# Mutating a minibinder against a bacterial nucleotidyl transferase domain

The target is a bacterial polymerase nucleotidyl transferase domain-containing protein.

Target sequence: MIMLIEKNKTHLEELCKKYHVQKLELFGSAVTNNFDPANSDLDFLVQFQPLNQGELFAFYFDFLNDLRSLFGLKIDLITLESVNNPHLKIAIAPQRKTLYAA

The site spans a helical face, a neighbouring strand and nearby loops. The binder, a 93-residue minibinder, meets it with helices 1 and 4.

Starting binder sequence: SFKKQINIAVKGLKYYHKDLKDAAPDNPDLKEIKELIDELAEANKKGDAKKSAKIIKKLLKLVRKTAKTRQLRQKAYFIDKFGNALIAEGESQ

Modelled complex:
Amino acid sequence: MIMLIEKNKTHLEELCKKYHVQKLELFGSAVTNNFDPANSDLDFLVQFQPLNQGELFAFYFDFLNDLRSLFGLKIDLITLESVNNPHLKIAIAPQRKTLYAA
Amino acid sequence: SFKKQINIAVKGLKYYHKDLKDAAPDNPDLKEIKELIDELAEANKKGDAKKSAKIIKKLLKLVRKTAKTRQLRQKAYFIDKFGNALIAEGESQ
């Protein structure tokens, strides 16, 4: 799993710059070595730089779609704001690896 | 512009519809969601802001109803947040 990320690191950094990403972290099975490409999502936690609502909406969906194209895998893209909202019932594993920081 | 913002919303809603179809291909709301997205795009093309707001209200209700996985709930959160801002703007036009 780490080799797939490293192979695409330059393109990943270009996407993060394009969509004003402040920090991107990998979590879930890709970090714990339990990853099954046929059944596992590649799980990302993202924090964007300050964006208005329209930009946030557009960049979230376009970033997600571009990540799918880059890796050719199912992508689960979660924001820090969503983890902190109890009504969304979104929980993530505490083990994370930072992939990009602006 | 409001027209540009609705176009952004339409694109995200199309992504939601595709992801819902992939996750729950037999969901009975798939057809209505697609029809409402197409109606929203058409209302926006005509510049009918109040009709756009009414269509978004219907879409938000269906998105809340259908978002049953973590990934769909994440997307529904953004759709709800942005959609409510667009409803308020469309009603004020």
């Amino acid at each position: 799993m780490i080799m797939l990320i490293e192979k695409n690191k330059t393109h990943l950094e270009e996407l993060c710059k394009k969509y004003h990403v402040q920090k991107l972290e990998l979590f879930g099975s890709a970090v714990t070595n339990n990853f099954d490409p046929a059944n596992s999502d590649l799980d990302f936690l993202v924090q964007f730089q300050p964006l208005n609502q329209g930009e946030l909406f557009a960049f979230y969906f376009d970033f997600l779609n571009d990540l799918r194209s880059l890796f050719g895998l199912k992508i689960d893209l979660i924001t820090l704001e969503s983890v902190n909202n109890p009504h969304l019932k979104i929980a993530i594993a505490p083990q994370r690896k930072t992939l990009y920081a602006a | 512009s409001f027209k540009k913002q609705i176009n952004i919303a339409v694109k995200g809603l199309k992504y939601y519809h595709k992801d819902l179809k992939d996750a729950a291909p037999d969901n009975p709301d798939l057809k209505e969601i697609k029809e409402l997205i197409d109606e929203l795009a058409e209302a926006n093309k005509k510049g009918d802001a109040k009709k756009s707001a009414k269509i978004i209200k219907k879409l938000l209700k269906l998105v809340r109803k259908t978002a049953k996985t973590r990934q769909l709930r994440q997307k529904a959160y953004f759709i709800d947040k942005f959609g409510n801002a667009l409803i308020a703007e469309g009603e004020s036009q």

All structures and effects on binding described here come from computational prediction, not from measurement at the bench. Mutations always refer to the binder.

## Trial 1: Q74H

Binder Q74, in helix 4, lies against target Y60 and I78 and hydrogen-bonds to target S82 and the T79 backbone. Scoring Q74H suggests essentially unchanged predicted binding.

Histidine keeps these contacts, adds hydrogen bonds to target Y60 and T79, and reaches I90. Binder R70, however, loses contact with target I78 and A91, so gains and losses may cancel. The starting design remains the running best.

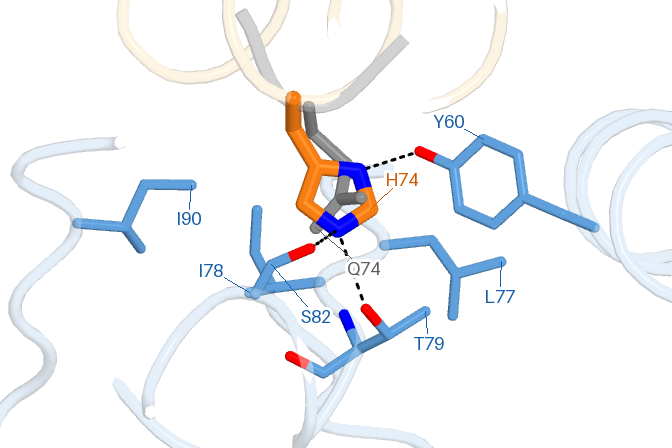
Q74H with target Y60, I78, T79, S82 and I90, showing the old side chain in gray, the new one in orange and target residues in blue. Only one of the repeated predictions is pictured each time, with dashes for its possible hydrogen bonds; the text follows the consensus of the predictions, so the two can differ.

## Trial 2: I79E

Binder I79, in helix 4, rests on target F57 and F61. With I79E applied, binding is predicted to be greatly reduced.

Glutamate touches the same rings, while binder Q74 loses its bond to the target T79 backbone and binder F82 loses target Q53. Burying a charge against aromatic side chains is the likely cost. I79 stays.

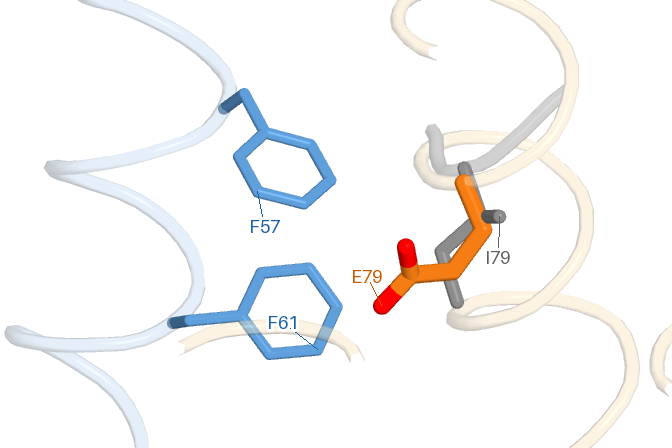
I79E with target F57 and F61.

## Trial 3: F82Y

Binder F82, in helix 4, covers target Q53, G54 and F57. Built from the running best, the F82Y variant is modelled as neither a stronger nor a weaker binder.

Tyrosine covers the same residues, which suggests that the ring does the work and the hydroxyl adds little. F82 stays.

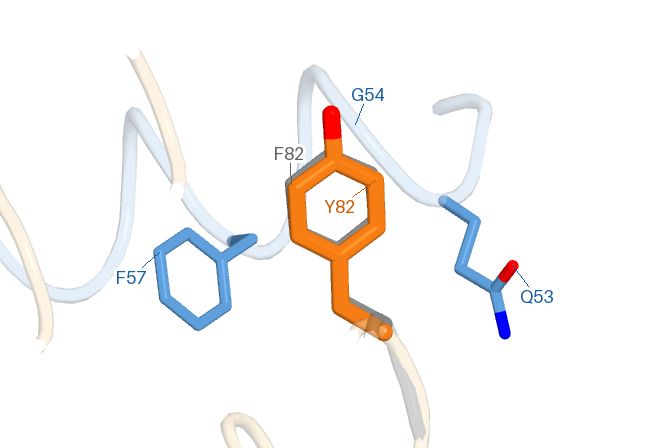
F82Y with target Q53, G54 and F57.

## Trial 4: K81R

Binder K81, in helix 4, touches target Q53 and forms a salt bridge with target E81. What K81R does to predicted binding is essentially nothing.

Arginine keeps the salt bridge and gives up the Q53 contact. Either positive side chain seems adequate, and the mutation is not carried forward.

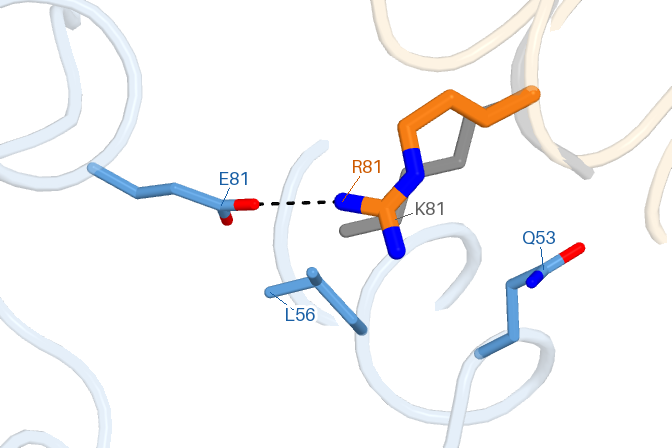
K81R with target Q53, L56 and E81.

## Trial 5: R73K

Binder R73, in helix 4, hydrogen-bonds to the backbone of target L88 and K89. Scoring R73K suggests no real change in computed binding.

Lysine loses those bonds and only grazes target L88 and I90. The bonds may be worth little because water can replace them. R73 stays.

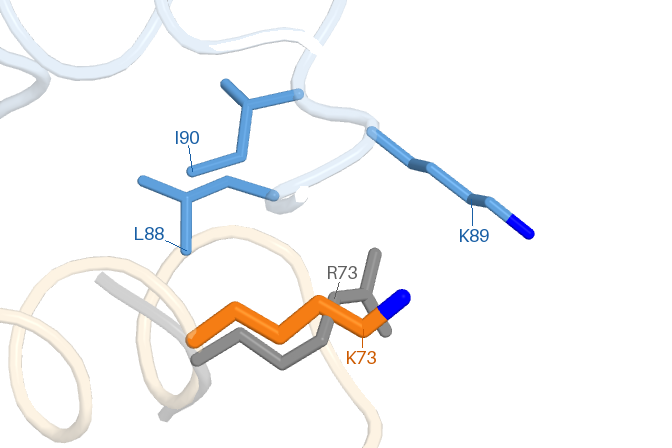
R73K with target L88, K89 and I90.

## Trial 6: F82V

Valine replaces the binder ring that lies over target Q53, G54 and F57. With F82V applied, binding is expected to fall sharply.

Valine reaches only F57. It is probably too short to cover the patch, and a new hydrogen bond from binder Y15 to target N65 does not compensate. The mutation is dropped.

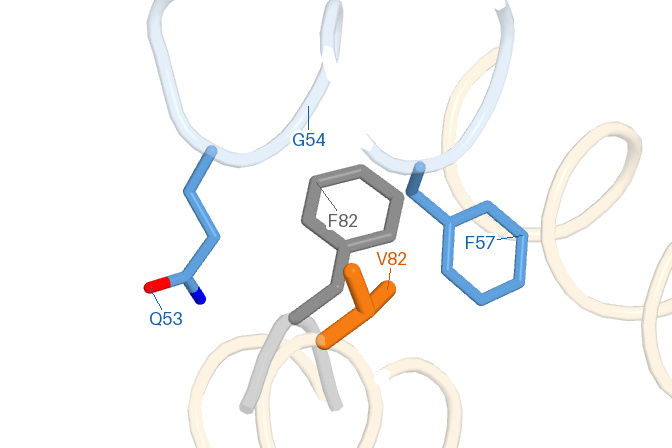
F82V with target Q53, G54 and F57.

## Trial 7: I8F

Binder I8, in helix 1, sits against target F57 and A58. The I8F variant, built from the running best, is predicted to be the weaker binder.

Phenylalanine keeps A58 but trades F57 for G54. The larger ring may be unable to settle beside target F57 as isoleucine does. I8 stays.

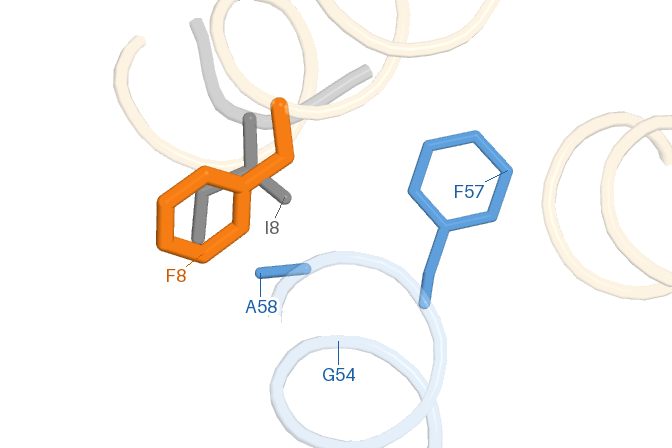
I8F with target G54, F57 and A58.

## Trial 8: R70D

Binder R70, in helix 4, forms salt bridges with target D43 and D76, lies along target I78 and I90, and hydrogen-bonds to the A91 backbone. Relative to the running best, R70D reduces predicted binding.

Aspartate retains only the I90 contact. Elsewhere, binder Y77 stops packing against target E81, and binder Y15 gains a hydrogen bond to target N65. Losing a long, positive partner for the target's aspartates is the likely cause. R70 stays.

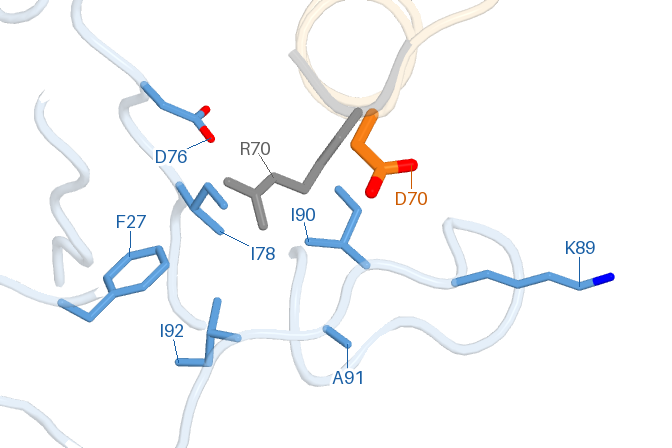
R70D with target D76, I78, I90 and A91.

## Trial 9: F82L

Leucine takes the place of binder F82, which contacts target Q53, G54 and F57. Scoring F82L suggests poorer modelled binding.

Leucine touches only F57, although the backbone of binder K81 gains a hydrogen bond to target Q53. Hydrophobicity alone apparently cannot replace a broad, flat ring. The mutation is set aside.

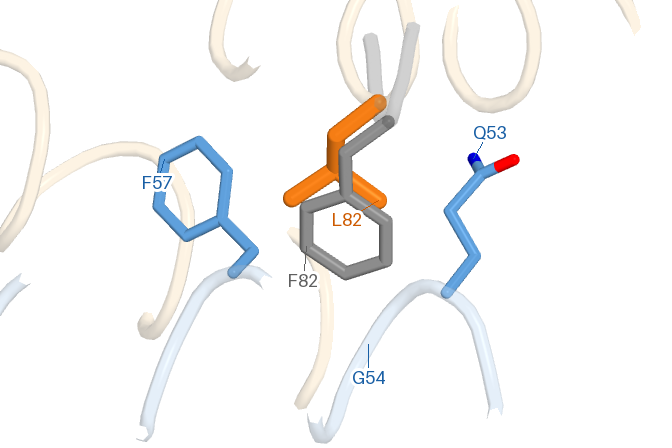
F82L with target Q53, G54 and F57.

## Trial 10: L13M

Binder L13, in helix 1, only brushes target F57. With L13M applied, predicted binding is maintained.

Methionine makes no consistent contact with the target, so the position is probably too peripheral to matter much. L13 stays.

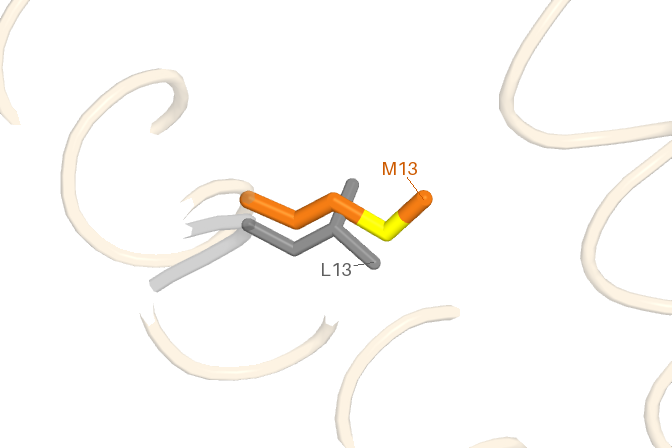
L13M, with no target residue near enough to be drawn.

## Trial 11: R70V

Valine replaces the binder arginine that pairs with target D43 and D76 and contacts target I78, I90 and A91. Built from the running best, the R70V variant is computed to bind more weakly.

Valine just skims target I90. New hydrogen bonds from binder Y15 to target N65 and from the binder K81 backbone to target Q53 do not make up the difference. Since neutral and acidic replacements both fall short, the loss of arginine's contacts is a likelier explanation than repulsion alone. R70 stays.

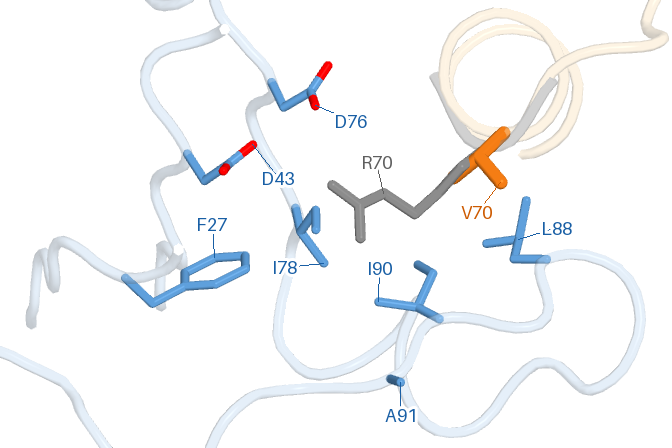
R70V with target D43, D76, I78, I90 and A91.

## Trial 12: F78I

Binder F78, in helix 4, nestles among target L56, F57, Y60 and T79. What F78I does to predicted binding is improve it.

Isoleucine keeps L56, F57 and Y60 but releases T79, and binder K75 now touches target Y60. A smaller hydrophobic side chain may let the helix seat more comfortably, though the contacts alone do not establish this. The F78I variant becomes the running best.

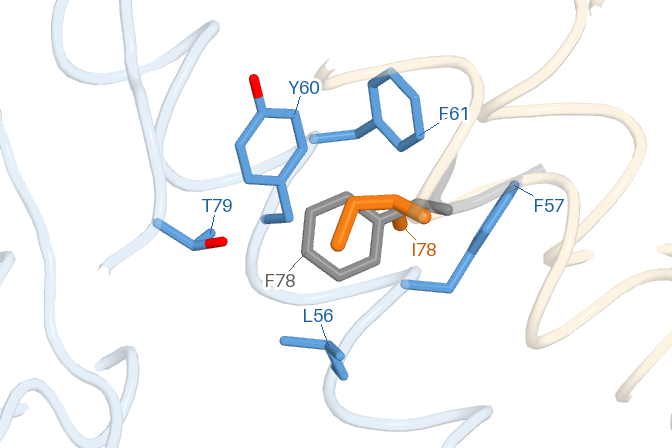
F78I with target L56, F57, Y60, F61 and T79.

## Trial 13: A85L

Binder A85, in helix 4, makes only glancing contact with target Q53. Scoring A85L suggests that predicted binding stays level with the running best.

Leucine now rests against Q53, as does binder K81. Extra contact with this polar residue seems to offer little, and the mutation is not kept.

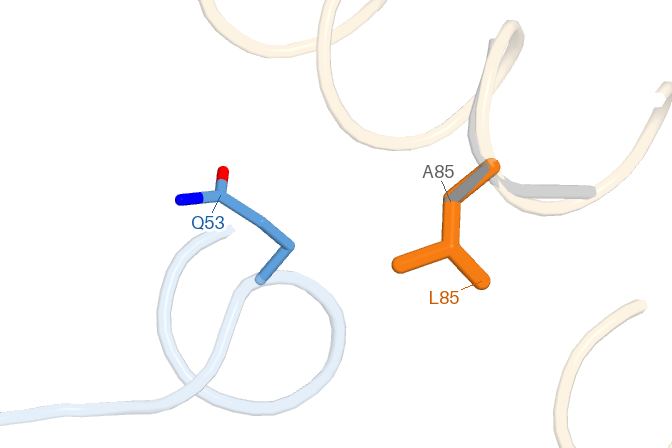
A85L with target Q53.

## Trial 14: F82I

In the running best, binder F82 still spans target Q53, G54 and F57. With F82I applied, computed binding is greatly reduced.

Isoleucine contacts only F57. Leucine has the same contact at a smaller cost, so lost coverage is probably only part of the explanation. Isoleucine and valine both branch at the beta carbon, which may suit this helical position poorly. F82 stays.

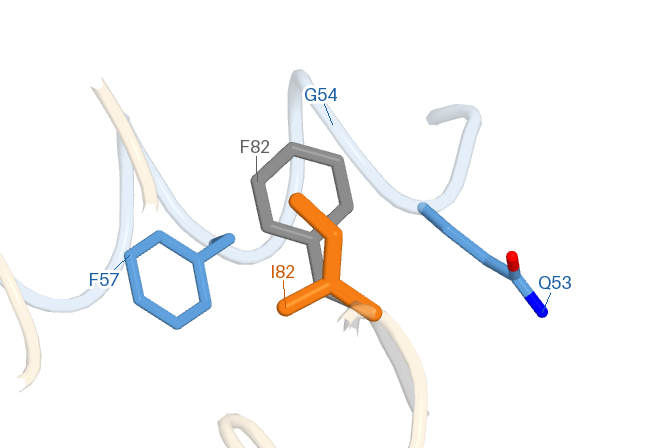
F82I with target Q53, G54 and F57.

## Trial 15: F82L

Leucine again replaces the binder ring over target Q53, G54 and F57, now with F78I present. This variant is predicted to be a weaker binder than the running best.

Only the F57 contact survives, as in trial 9. The preference for an aromatic ring appears to hold with either residue at binder position 78. The mutation is dropped.

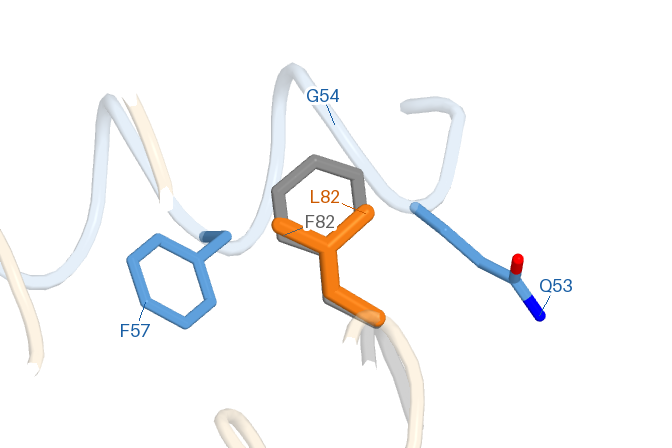
F82L with target Q53, G54 and F57.

## Trial 16: K75E

Binder K75, in helix 4, lies against target Y60 and F61, with its positive charge near target R68. Relative to the running best, K75E improves predicted binding.

Glutamate keeps the F61 contact and forms no salt bridge with R68, so relief of repulsion is a plausible reason. Neighbouring changes may also help: binder Q71 exchanges its hydrogen bond to target D41 for bonds to target Y60 and the L77 backbone, and binder R73 settles against target I90. F78I/K75E becomes the running best.

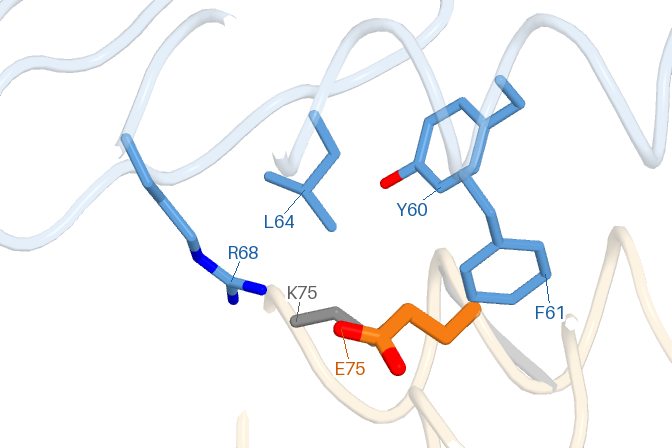
K75E with target Y60, F61, L64 and R68.

## Trial 17: I78L

Binder I78 contacts target L56, F57 and Y60. Scoring I78L suggests about the same predicted binding.

Leucine holds L56 and Y60 but loses F57, and binder R73 loses its bond to the target K89 backbone. The pocket seems to accept either medium-sized aliphatic side chain. Isoleucine stays.

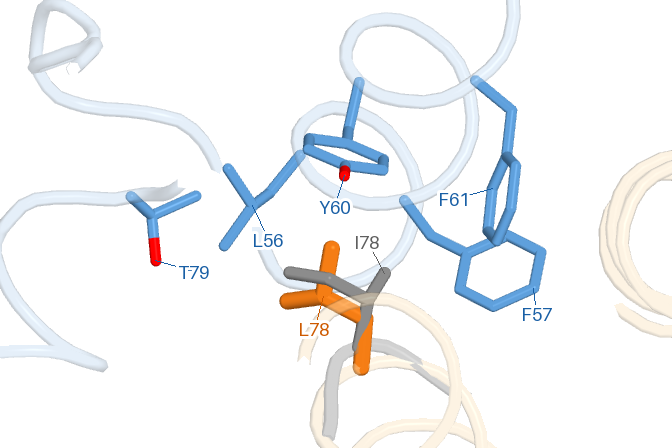
I78L with target L56, F57, Y60, F61 and T79.

## The overall best design

The best design is F78I/K75E. It is predicted to bind far better than the starting design, and its interface is modelled with confidence.

Final binder sequence: SFKKQINIAVKGLKYYHKDLKDAAPDNPDLKEIKELIDELAEANKKGDAKKSAKIIKKLLKLVRKTAKTRQLRQEAYIIDKFGNALIAEGESQ

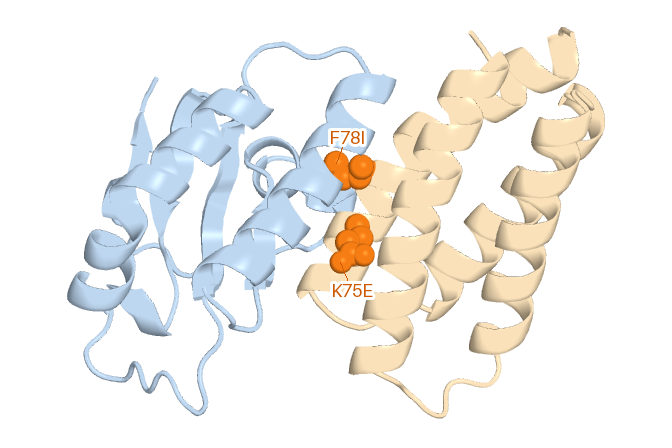
The whole final complex, with the target in pale blue, the binder in pale orange and the F78I/K75E side chains as orange spheres.

## What this target wants from a binder

The predictions favor hydrophobic cover for the target helix bearing L56, F57, Y60 and F61, with shape chosen position by position. Binder position 82 does best with an aromatic ring, phenylalanine or tyrosine, that spans target Q53, G54 and F57. Position 78 prefers isoleucine or leucine to phenylalanine. Isoleucines at binder positions 8 and 79 complete the patch.

Around this core, the predictions favor compatible charges: arginine at binder position 70 for target D43 and D76, and glutamate over lysine at position 75 near target R68. Lysine and arginine serve equally at position 81, as do glutamine and histidine at position 74. Binder K11, Y15, D19, Q71 and Y77 also contact the target, but their importance is untested.

The changes to avoid, by these predictions, are an aliphatic residue at binder position 82 (especially a beta-branched one), glutamate at 79, phenylalanine at 8 and a short acidic or nonpolar residue at 70.